Nanobody variants against a cold-shock DNA-binding domain protein

The starting design was a 122-residue nanobody (VHH) that sat against its target, a cold-shock DNA-binding domain protein, mainly through CDR2, CDR3 and nearby framework. Every structure and outcome here reflects a computed view of the interface, not a measurement at the bench.

Target sequence: MSTGTVKFYNSTKGFGFITKDDGGDLFFHISSVQGGEPNDGDKVEYELGEGPKGPCAINVKVTN

Starting nanobody, numbered sequentially along the chain: DVQLVESGGGLVQPGGSLRLSCAASGFTISSYTTGWFRQAPGKEREFIGAISAGFDFAFYAVSVKGRFTISRDNSKNTLYLQMNSLRPEDTAVYYCAANEGKRGLDKDTEYWGQGTLVTVSS

Computed backbone of the complex, before any changes:
Amino acid sequence: MSTGTVKFYNSTKGFGFITKDDGGDLFFHISSVQGGEPNDGDKVEYELGEGPKGPCAINVKVTN
Amino acid sequence: DVQLVESGGGLVQPGGSLRLSCAASGFTISSYTTGWFRQAPGKEREFIGAISAGFDFAFYAVSVKGRFTISRDNSKNTLYLQMNSLRPEDTAVYYCAANEGKRGLDKDTEYWGQGTLVTVSS
């Protein structure tokens, strides 16, 4: 389990990026987010997964 | 009423392949986020992967990367899990799951199938 912050979320396209606490950005799709749509700046827990373009976040949970 | 029914489980040798089906009724599968979980004996239910509503965006846990593929046949209203290069640790009851719209799958997901057993053993 890893932690980070939502860099941005585009509700129209259904995706965004997480800034990882240990550095770098990680793609996520809304279908990986538990409990509904996140907001920019939300603190999250996540796991590393694999999407069509490589690494992505899965099991994303807003913790604030 | 919404119903999900898994099929295709069975006994398979290590290195083998198996395709699971999840037939949906009571809703149009492409309008739901749908995916697969598994539960091995003595373990919690583990997320395997999912495919997005309306958009064919599939994603997977790293434990199944490159071995499992999720697909959907809208004409049959059915979700599939193609499992290749199976290992004994893939032994579990496999469940399909669905949430309407964009909502991601988790332990509180709205709809679950009854499960189908996959045993990977010599």

In CDR2, binder Phe57 lay against target Phe27, His29 and Pro52, and binder Phe59 against target Ser31, Ser32 and Ile58. Framework residues Phe47, Tyr60, Val62 and Lys65 covered target Leu48 to Glu50, Ile58 and Asn59. CDR3 ran along the target's short helix (Ile30 to Ser32) and the following loop, while Thr33 of CDR1 touched target Ser31. Each mutant was made from, and compared with, the best nanobody so far, called the reference.

1. Evaluated Gly104Arg in CDR3, where the glycine shared a backbone-to-backbone hydrogen bond with target Val33. This mutant was predicted to bind far more weakly than the reference. It could not be placed reliably on the target, so its contacts were unknown. Such a close backbone approach may have left no room for arginine.

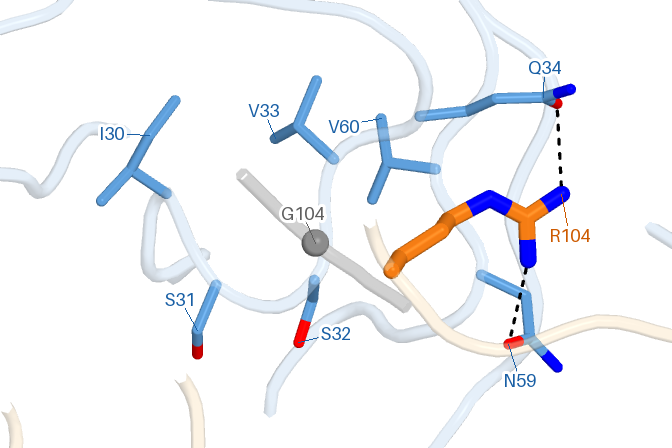
Gly104Arg near target Ile30 to Gln34 and Asn59, with the old side chain in gray, the new one in orange and target residues in blue. Throughout, dashed lines are the polar contacts of just the one model drawn; the text counts only contacts that most of the models share.

2. Note re Asp106Asn, at a CDR3 residue resting against target Gln34: the mutation weakened predicted affinity. Asparagine kept that contact and added a hydrogen bond to Gln34, so the contacts did not explain the loss. The negative charge may have mattered.

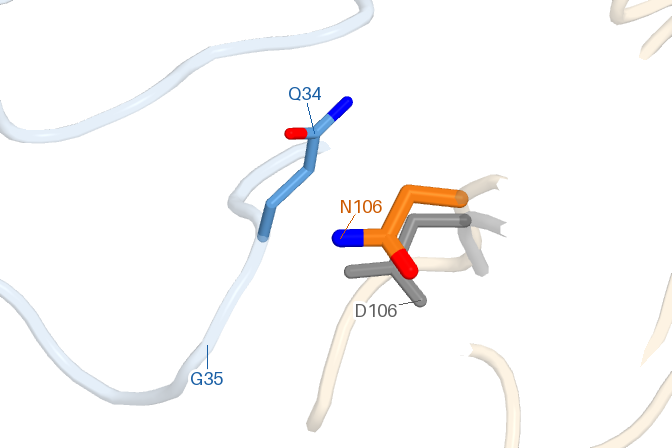
Asp106Asn beside target Gln34 and Gly35.

3. Gly104Val replaced the glycine bonded to the backbone of target Val33. The mutant's affinity was estimated to be lower than the reference's. Valine touched target Ser32 and Gln34, but the backbone bond was gone. Binder Lys102 also lost target Ser11 and Ile30, suggesting that the branched side chain had displaced CDR3.

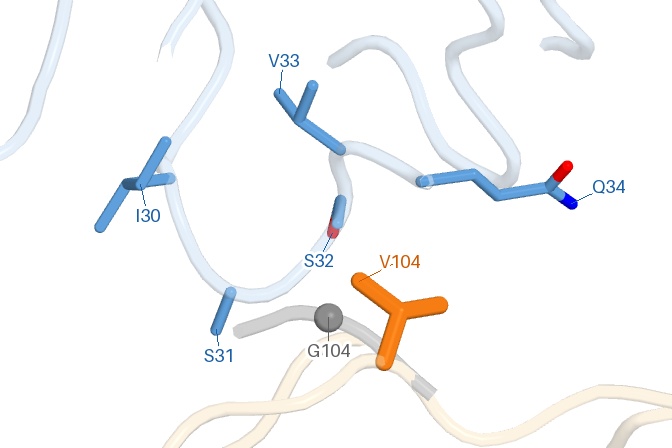
Gly104Val with target Ile30 to Gln34.

4. Evaluated Leu105Val, at a CDR3 leucine that only grazed target Ser31 and Gln34. Modelled binding was weaker than for the reference. Valine made similarly faint contact, with target Ser31 and Asn59, leaving no clear explanation at the interface.

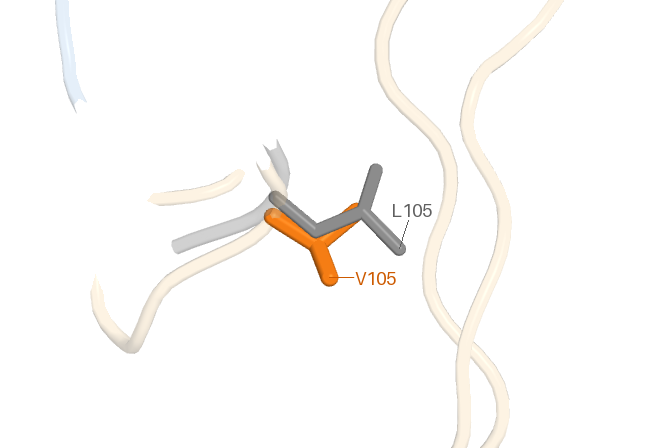
Leu105Val, with no target residue near enough to be drawn.

5. Note re Phe57Tyr, at the CDR2 ring lying against target Phe27, His29 and Pro52: predicted affinity improved, and this mutant became the reference. Tyrosine kept the same partners, consistent with an aromatic ring suiting this patch of ring side chains. Binder Lys102 lost its hydrogen bond to the backbone of target Ser11, and nothing in the contacts accounted for the gain.

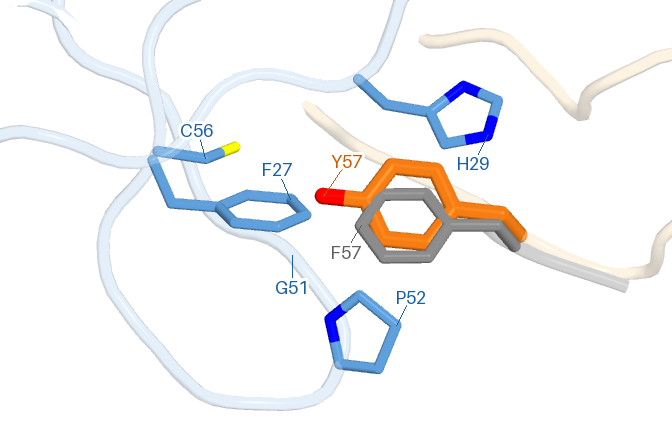
Phe57Tyr among target Phe27, His29, Gly51, Pro52 and Cys56.

6. Gly104Tyr put a large ring on the residue whose backbone paired with target Val33. Affinity was estimated to be far below the reference's. Tyrosine spread over target Ile30, Ser31 and Val33 to Gly36, hydrogen-bonding to the Gly36 backbone. However, the Val33 bond disappeared, and binder Tyr57 came off target Phe27 and His29. The new contacts apparently came at the expense of the CDR2 fit.

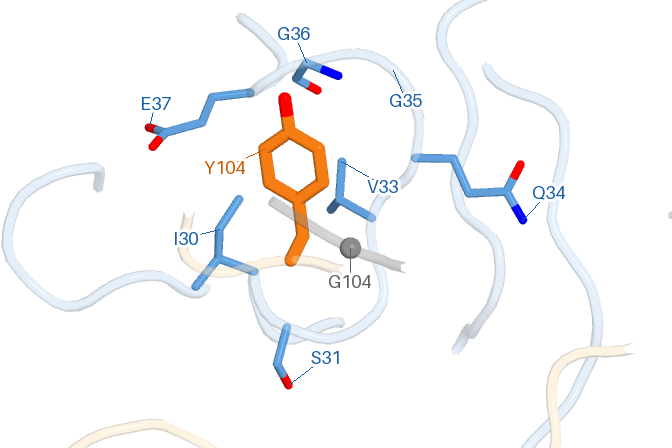
Gly104Tyr with target Ile30, Ser31 and Val33 to Glu37.

7. Evaluated Ser52Val in CDR2, where the serine lightly brushed target His29 and Ser31. The mutant was expected to bind much more weakly than the reference. No dependable binding geometry emerged. Despite its slight contact, serine may have occupied a space too tight or too polar for valine.

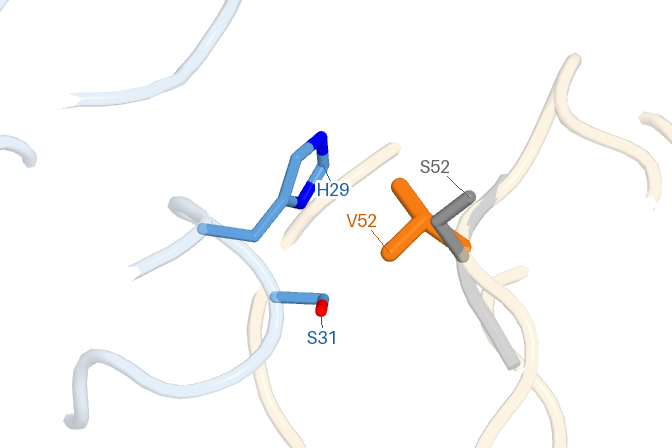
Ser52Val near target His29 and Ser31.

8. Note re Ser52Lys, at the same serine on the fringe of target His29 and Ser31: computed affinity fell sharply. The placement of the nanobody was again uncertain. Together with the valine result, this suggested that the position needed a small side chain.

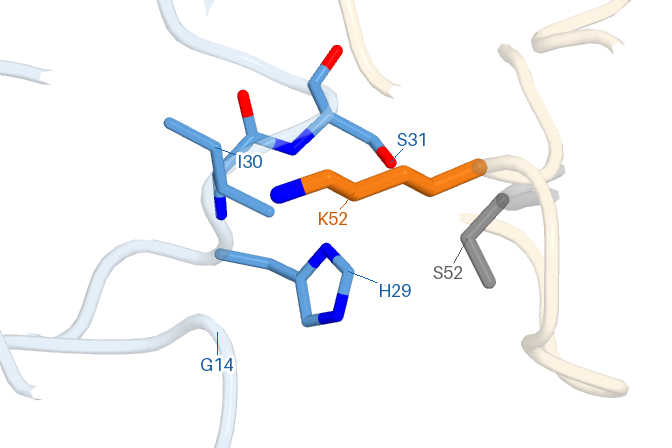
Ser52Lys overlaid on the earlier design's pose, near target Gly14 and His29 to Ser31.

9. Phe59Val removed the CDR2 ring that covered target Ser31, Ser32 and Ile58. Estimated affinity was lower than that of the reference. Valine kept Ile58 and reached target Cys56 but lost the serines, while binder Phe55 settled against target Lys13, Gly14 and His29. The smaller side chain probably could not span the target's helix and strand together.

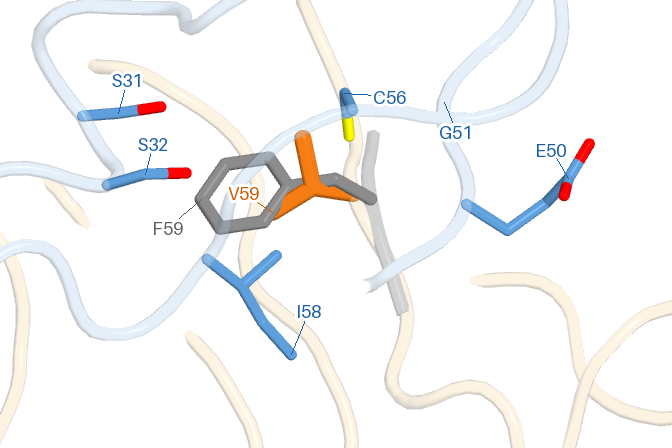
Phe59Val with target Ser31, Ser32, Cys56 and Ile58.

10. Evaluated Arg103Ile in CDR3, where arginine made only glancing contact with target Val33 and Gly35. This mutant was predicted to bind about as strongly as the reference and was not carried forward. Isoleucine lay against target Ile30 and Gln34 to Gly36, and binder Lys102 gained packing against target Glu37. The contacts did not show why this brought no benefit.

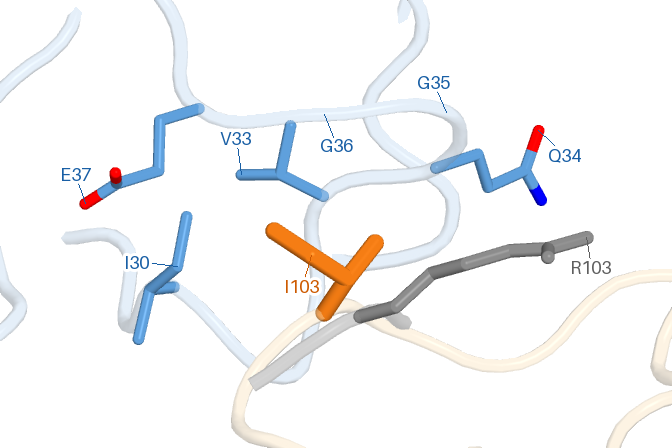
Arg103Ile beside target Ile30 and Val33 to Glu37.

11. Note re Lys102Tyr, at the CDR3 lysine that leaned on target Ile30 and formed a salt bridge with target Glu37: predicted affinity weakened. Tyrosine retained the Ile30 contact, and binder Phe55 picked up target His29. The missing salt bridge was the likely cost.

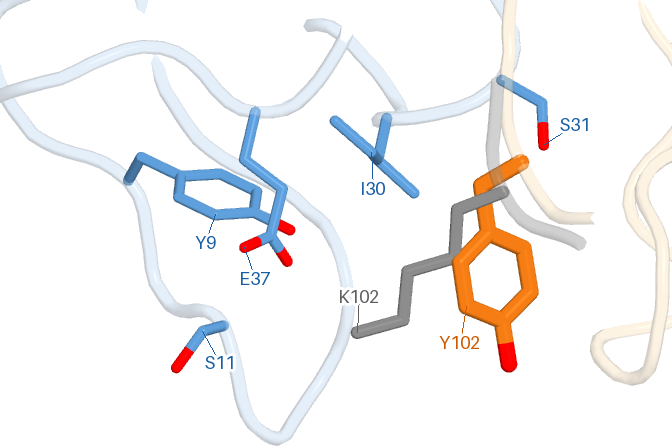
Lys102Tyr with target Tyr9, Ser11, Ile30, Ser31 and Glu37.

12. Arg103Leu replaced the arginine that skimmed target Val33 and Gly35. Affinity was estimated to be higher, and the mutant became the reference, now carrying Phe57Tyr and Arg103Leu. Leucine nestled against target Ile30 and Gly36. Binder Lys102 gained a backbone-to-backbone hydrogen bond with target Ser31 and packing against target Glu37, and the backbone of binder Leu105 bonded to target Gln34. Since the similarly hydrophobic isoleucine had not helped, leucine's shape probably let the loop seat better.

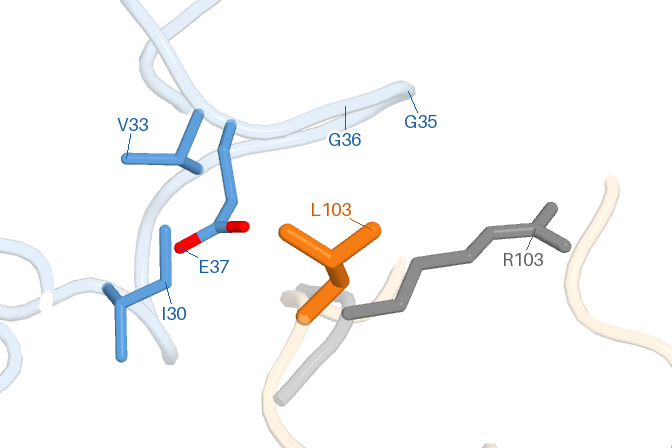
Arg103Leu beside target Ile30, Val33 and Gly35 to Glu37.

13. Evaluated Leu103Gly, which removed the side chain resting on target Ile30 and Gly36. Computed binding was weaker than for the reference. Glycine scarcely reached target Ile30, Ser31 and Val33, and binder Leu105 lost its hydrogen bond to target Gln34. This supported the idea that leucine steadied the neighbouring backbone.

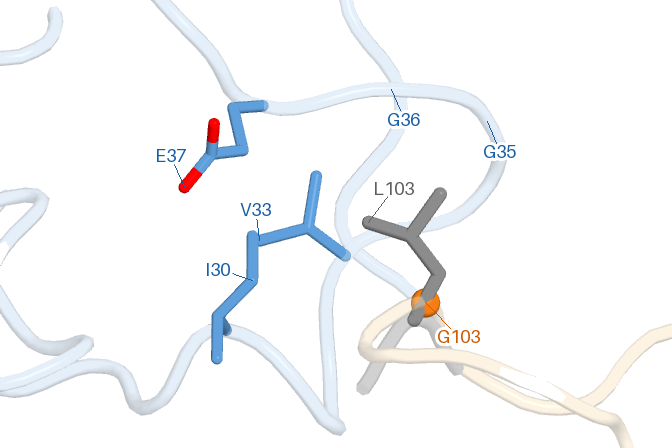
Leu103Gly with target Ile30, Val33 and Gly35 to Glu37.

14. Note re Lys102Leu, at the lysine that touched target Ile30, paired with the charge of Glu37 and bonded to the Ser31 backbone: modelled affinity dropped steeply. Leucine kept only Ile30, and binder Leu103 lost its hold on target Ile30 and Gly36. A hydrocarbon side chain could mimic lysine's stem, but the charged tip seemed necessary to anchor this part of CDR3.

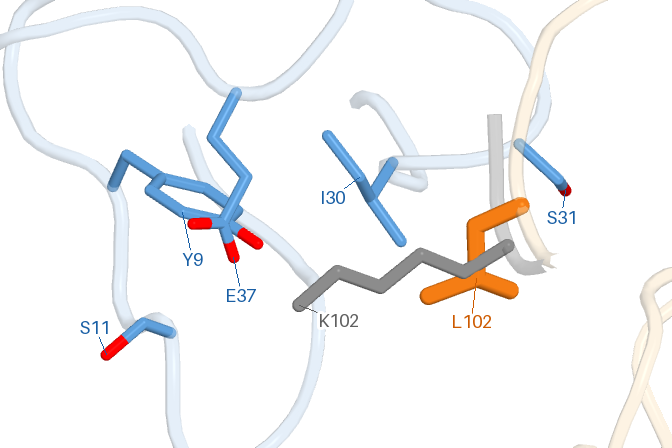
Lys102Leu near target Tyr9, Ser11, Ile30, Ser31 and Glu37.

15. Gly104Ser added a small polar side chain where the binder backbone met target Val33. The mutant's affinity was estimated to be far lower than the reference's, and no trustworthy arrangement of the complex was found. That even serine fared badly pointed to a need for glycine itself, perhaps for a backbone conformation that other residues adopt poorly.

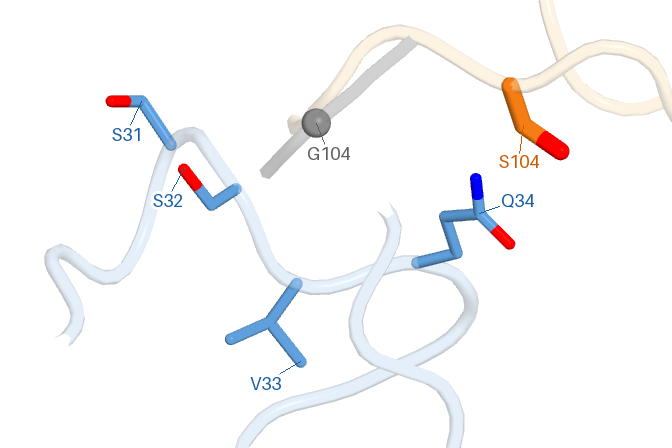
Gly104Ser overlaid on the earlier design's pose, with target Ser31 to Gln34.

16. Evaluated Leu103Asn, exchanging the leucine on target Ile30 and Gly36 for a polar residue of similar size. This mutant was predicted to bind less strongly than the reference. Asparagine only brushed target Ser31, Val33 and Gly36. Binder Lys102 lost its packing against target Glu37, and binder Leu105 its bond to target Gln34. An amide was probably a poor partner for the nonpolar Ile30.

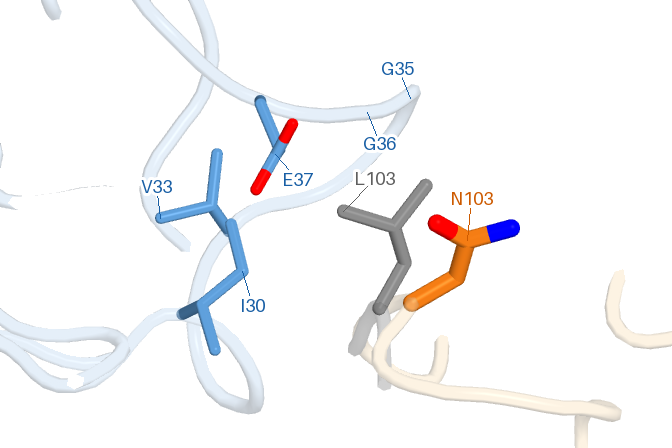
Leu103Asn beside target Ile30, Val33 and Gly35 to Glu37.

17. Note re Gly104Phe, at the glycine hydrogen-bonded to target Val33: expected affinity weakened greatly. The modelled complex was too uncertain for contacts to be read. The result fitted the inference that this position had no tolerance for a side chain.

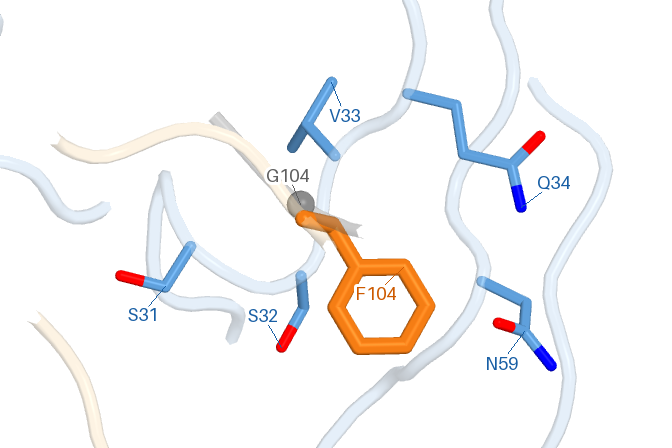
Gly104Phe near target Ser31 to Gln34 and Asn59.

18. Lys102Tyr was repeated with Leu103 now in place, where the lysine engaged target Ile30, Glu37 and the Ser31 backbone. Affinity was estimated to be much lower than that of the reference. Tyrosine held only Ile30. The penalty exceeded that in mutant 11, plausibly because the lysine now had more interactions to lose.

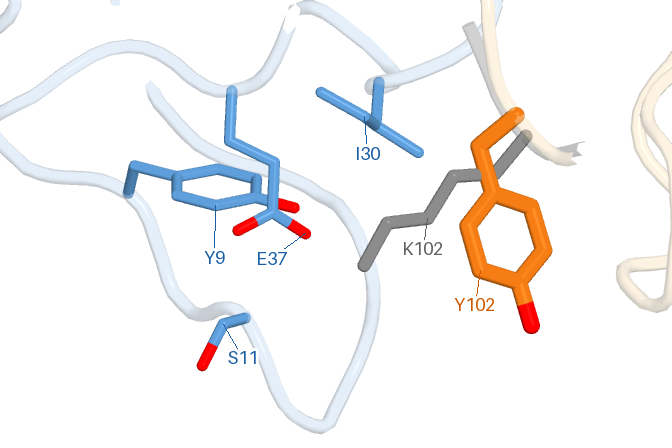
Lys102Tyr with target Tyr9, Ser11, Ile30 and Glu37.

19. Evaluated Phe55Asp, at a CDR2 phenylalanine that had no consistent contact with the target. This mutant was predicted to bind more strongly than the reference and replaced it. Aspartate formed a hydrogen bond with target His29. The gain likely came from trading an idle hydrophobic ring for a short acceptor suited to histidine.

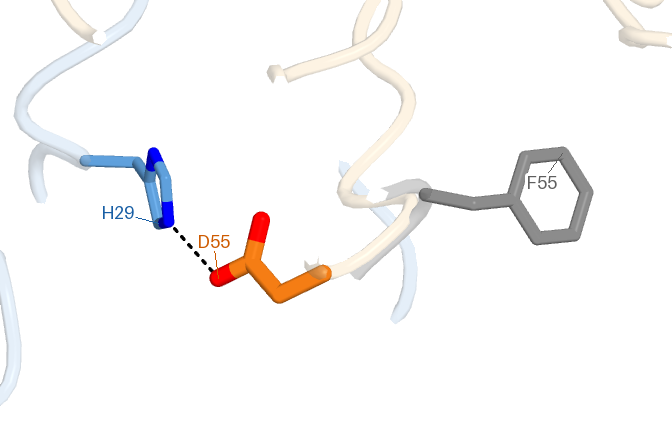
Phe55Asp beside target His29.

The best design overall was mutant 19, which carried Phe55Asp, Phe57Tyr and Arg103Leu. It was predicted to bind far better than the starting design, and its interface was modelled with confidence.

Final nanobody: DVQLVESGGGLVQPGGSLRLSCAASGFTISSYTTGWFRQAPGKEREFIGAISAGDDYAFYAVSVKGRFTISRDNSKNTLYLQMNSLRPEDTAVYYCAANEGKLGLDKDTEYWGQGTLVTVSS

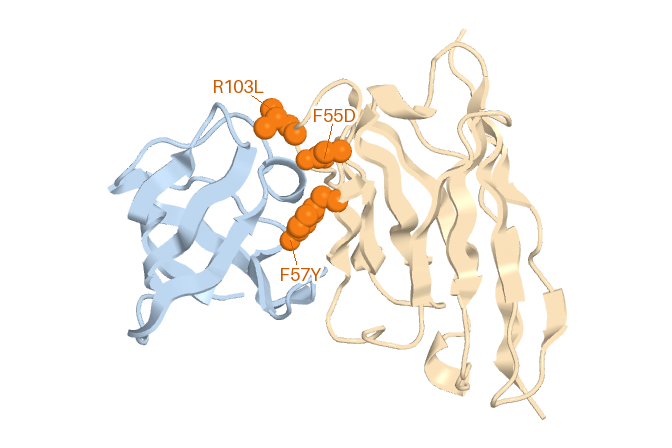
The whole final complex, with the target in pale blue, the binder in pale orange and side chains that differ from the start as orange spheres.

For this target, the predictions favored a binder that held the short helix and its following loop with CDR3 while CDR2 reached across to the strands. In CDR2, they favored tyrosine at 57 against target Phe27, His29 and Pro52, phenylalanine at 59 spanning the helix and target Ile58, and aspartate at 55 as a partner for target His29. The framework contacts, including the binder Tyr60 backbone bond and Lys65 salt bridge to target Glu50, were present at both start and finish but were never tested by mutation.

In CDR3, the predictions favored a positive lysine at 102 for target Glu37, leucine at 103 against target Ile30 and Gly36, and glycine at 104 for backbone pairing with target Val33. Binder Leu105 and Asp106 each outperformed the one alternative tried. The changes to avoid were adding a side chain at 104, enlarging Ser52, removing the charge at 102, shrinking Phe59, and putting glycine or asparagine in place of Leu103. Extra contacts alone did not ensure better predicted binding, especially when they displaced backbone hydrogen bonds or aromatic packing.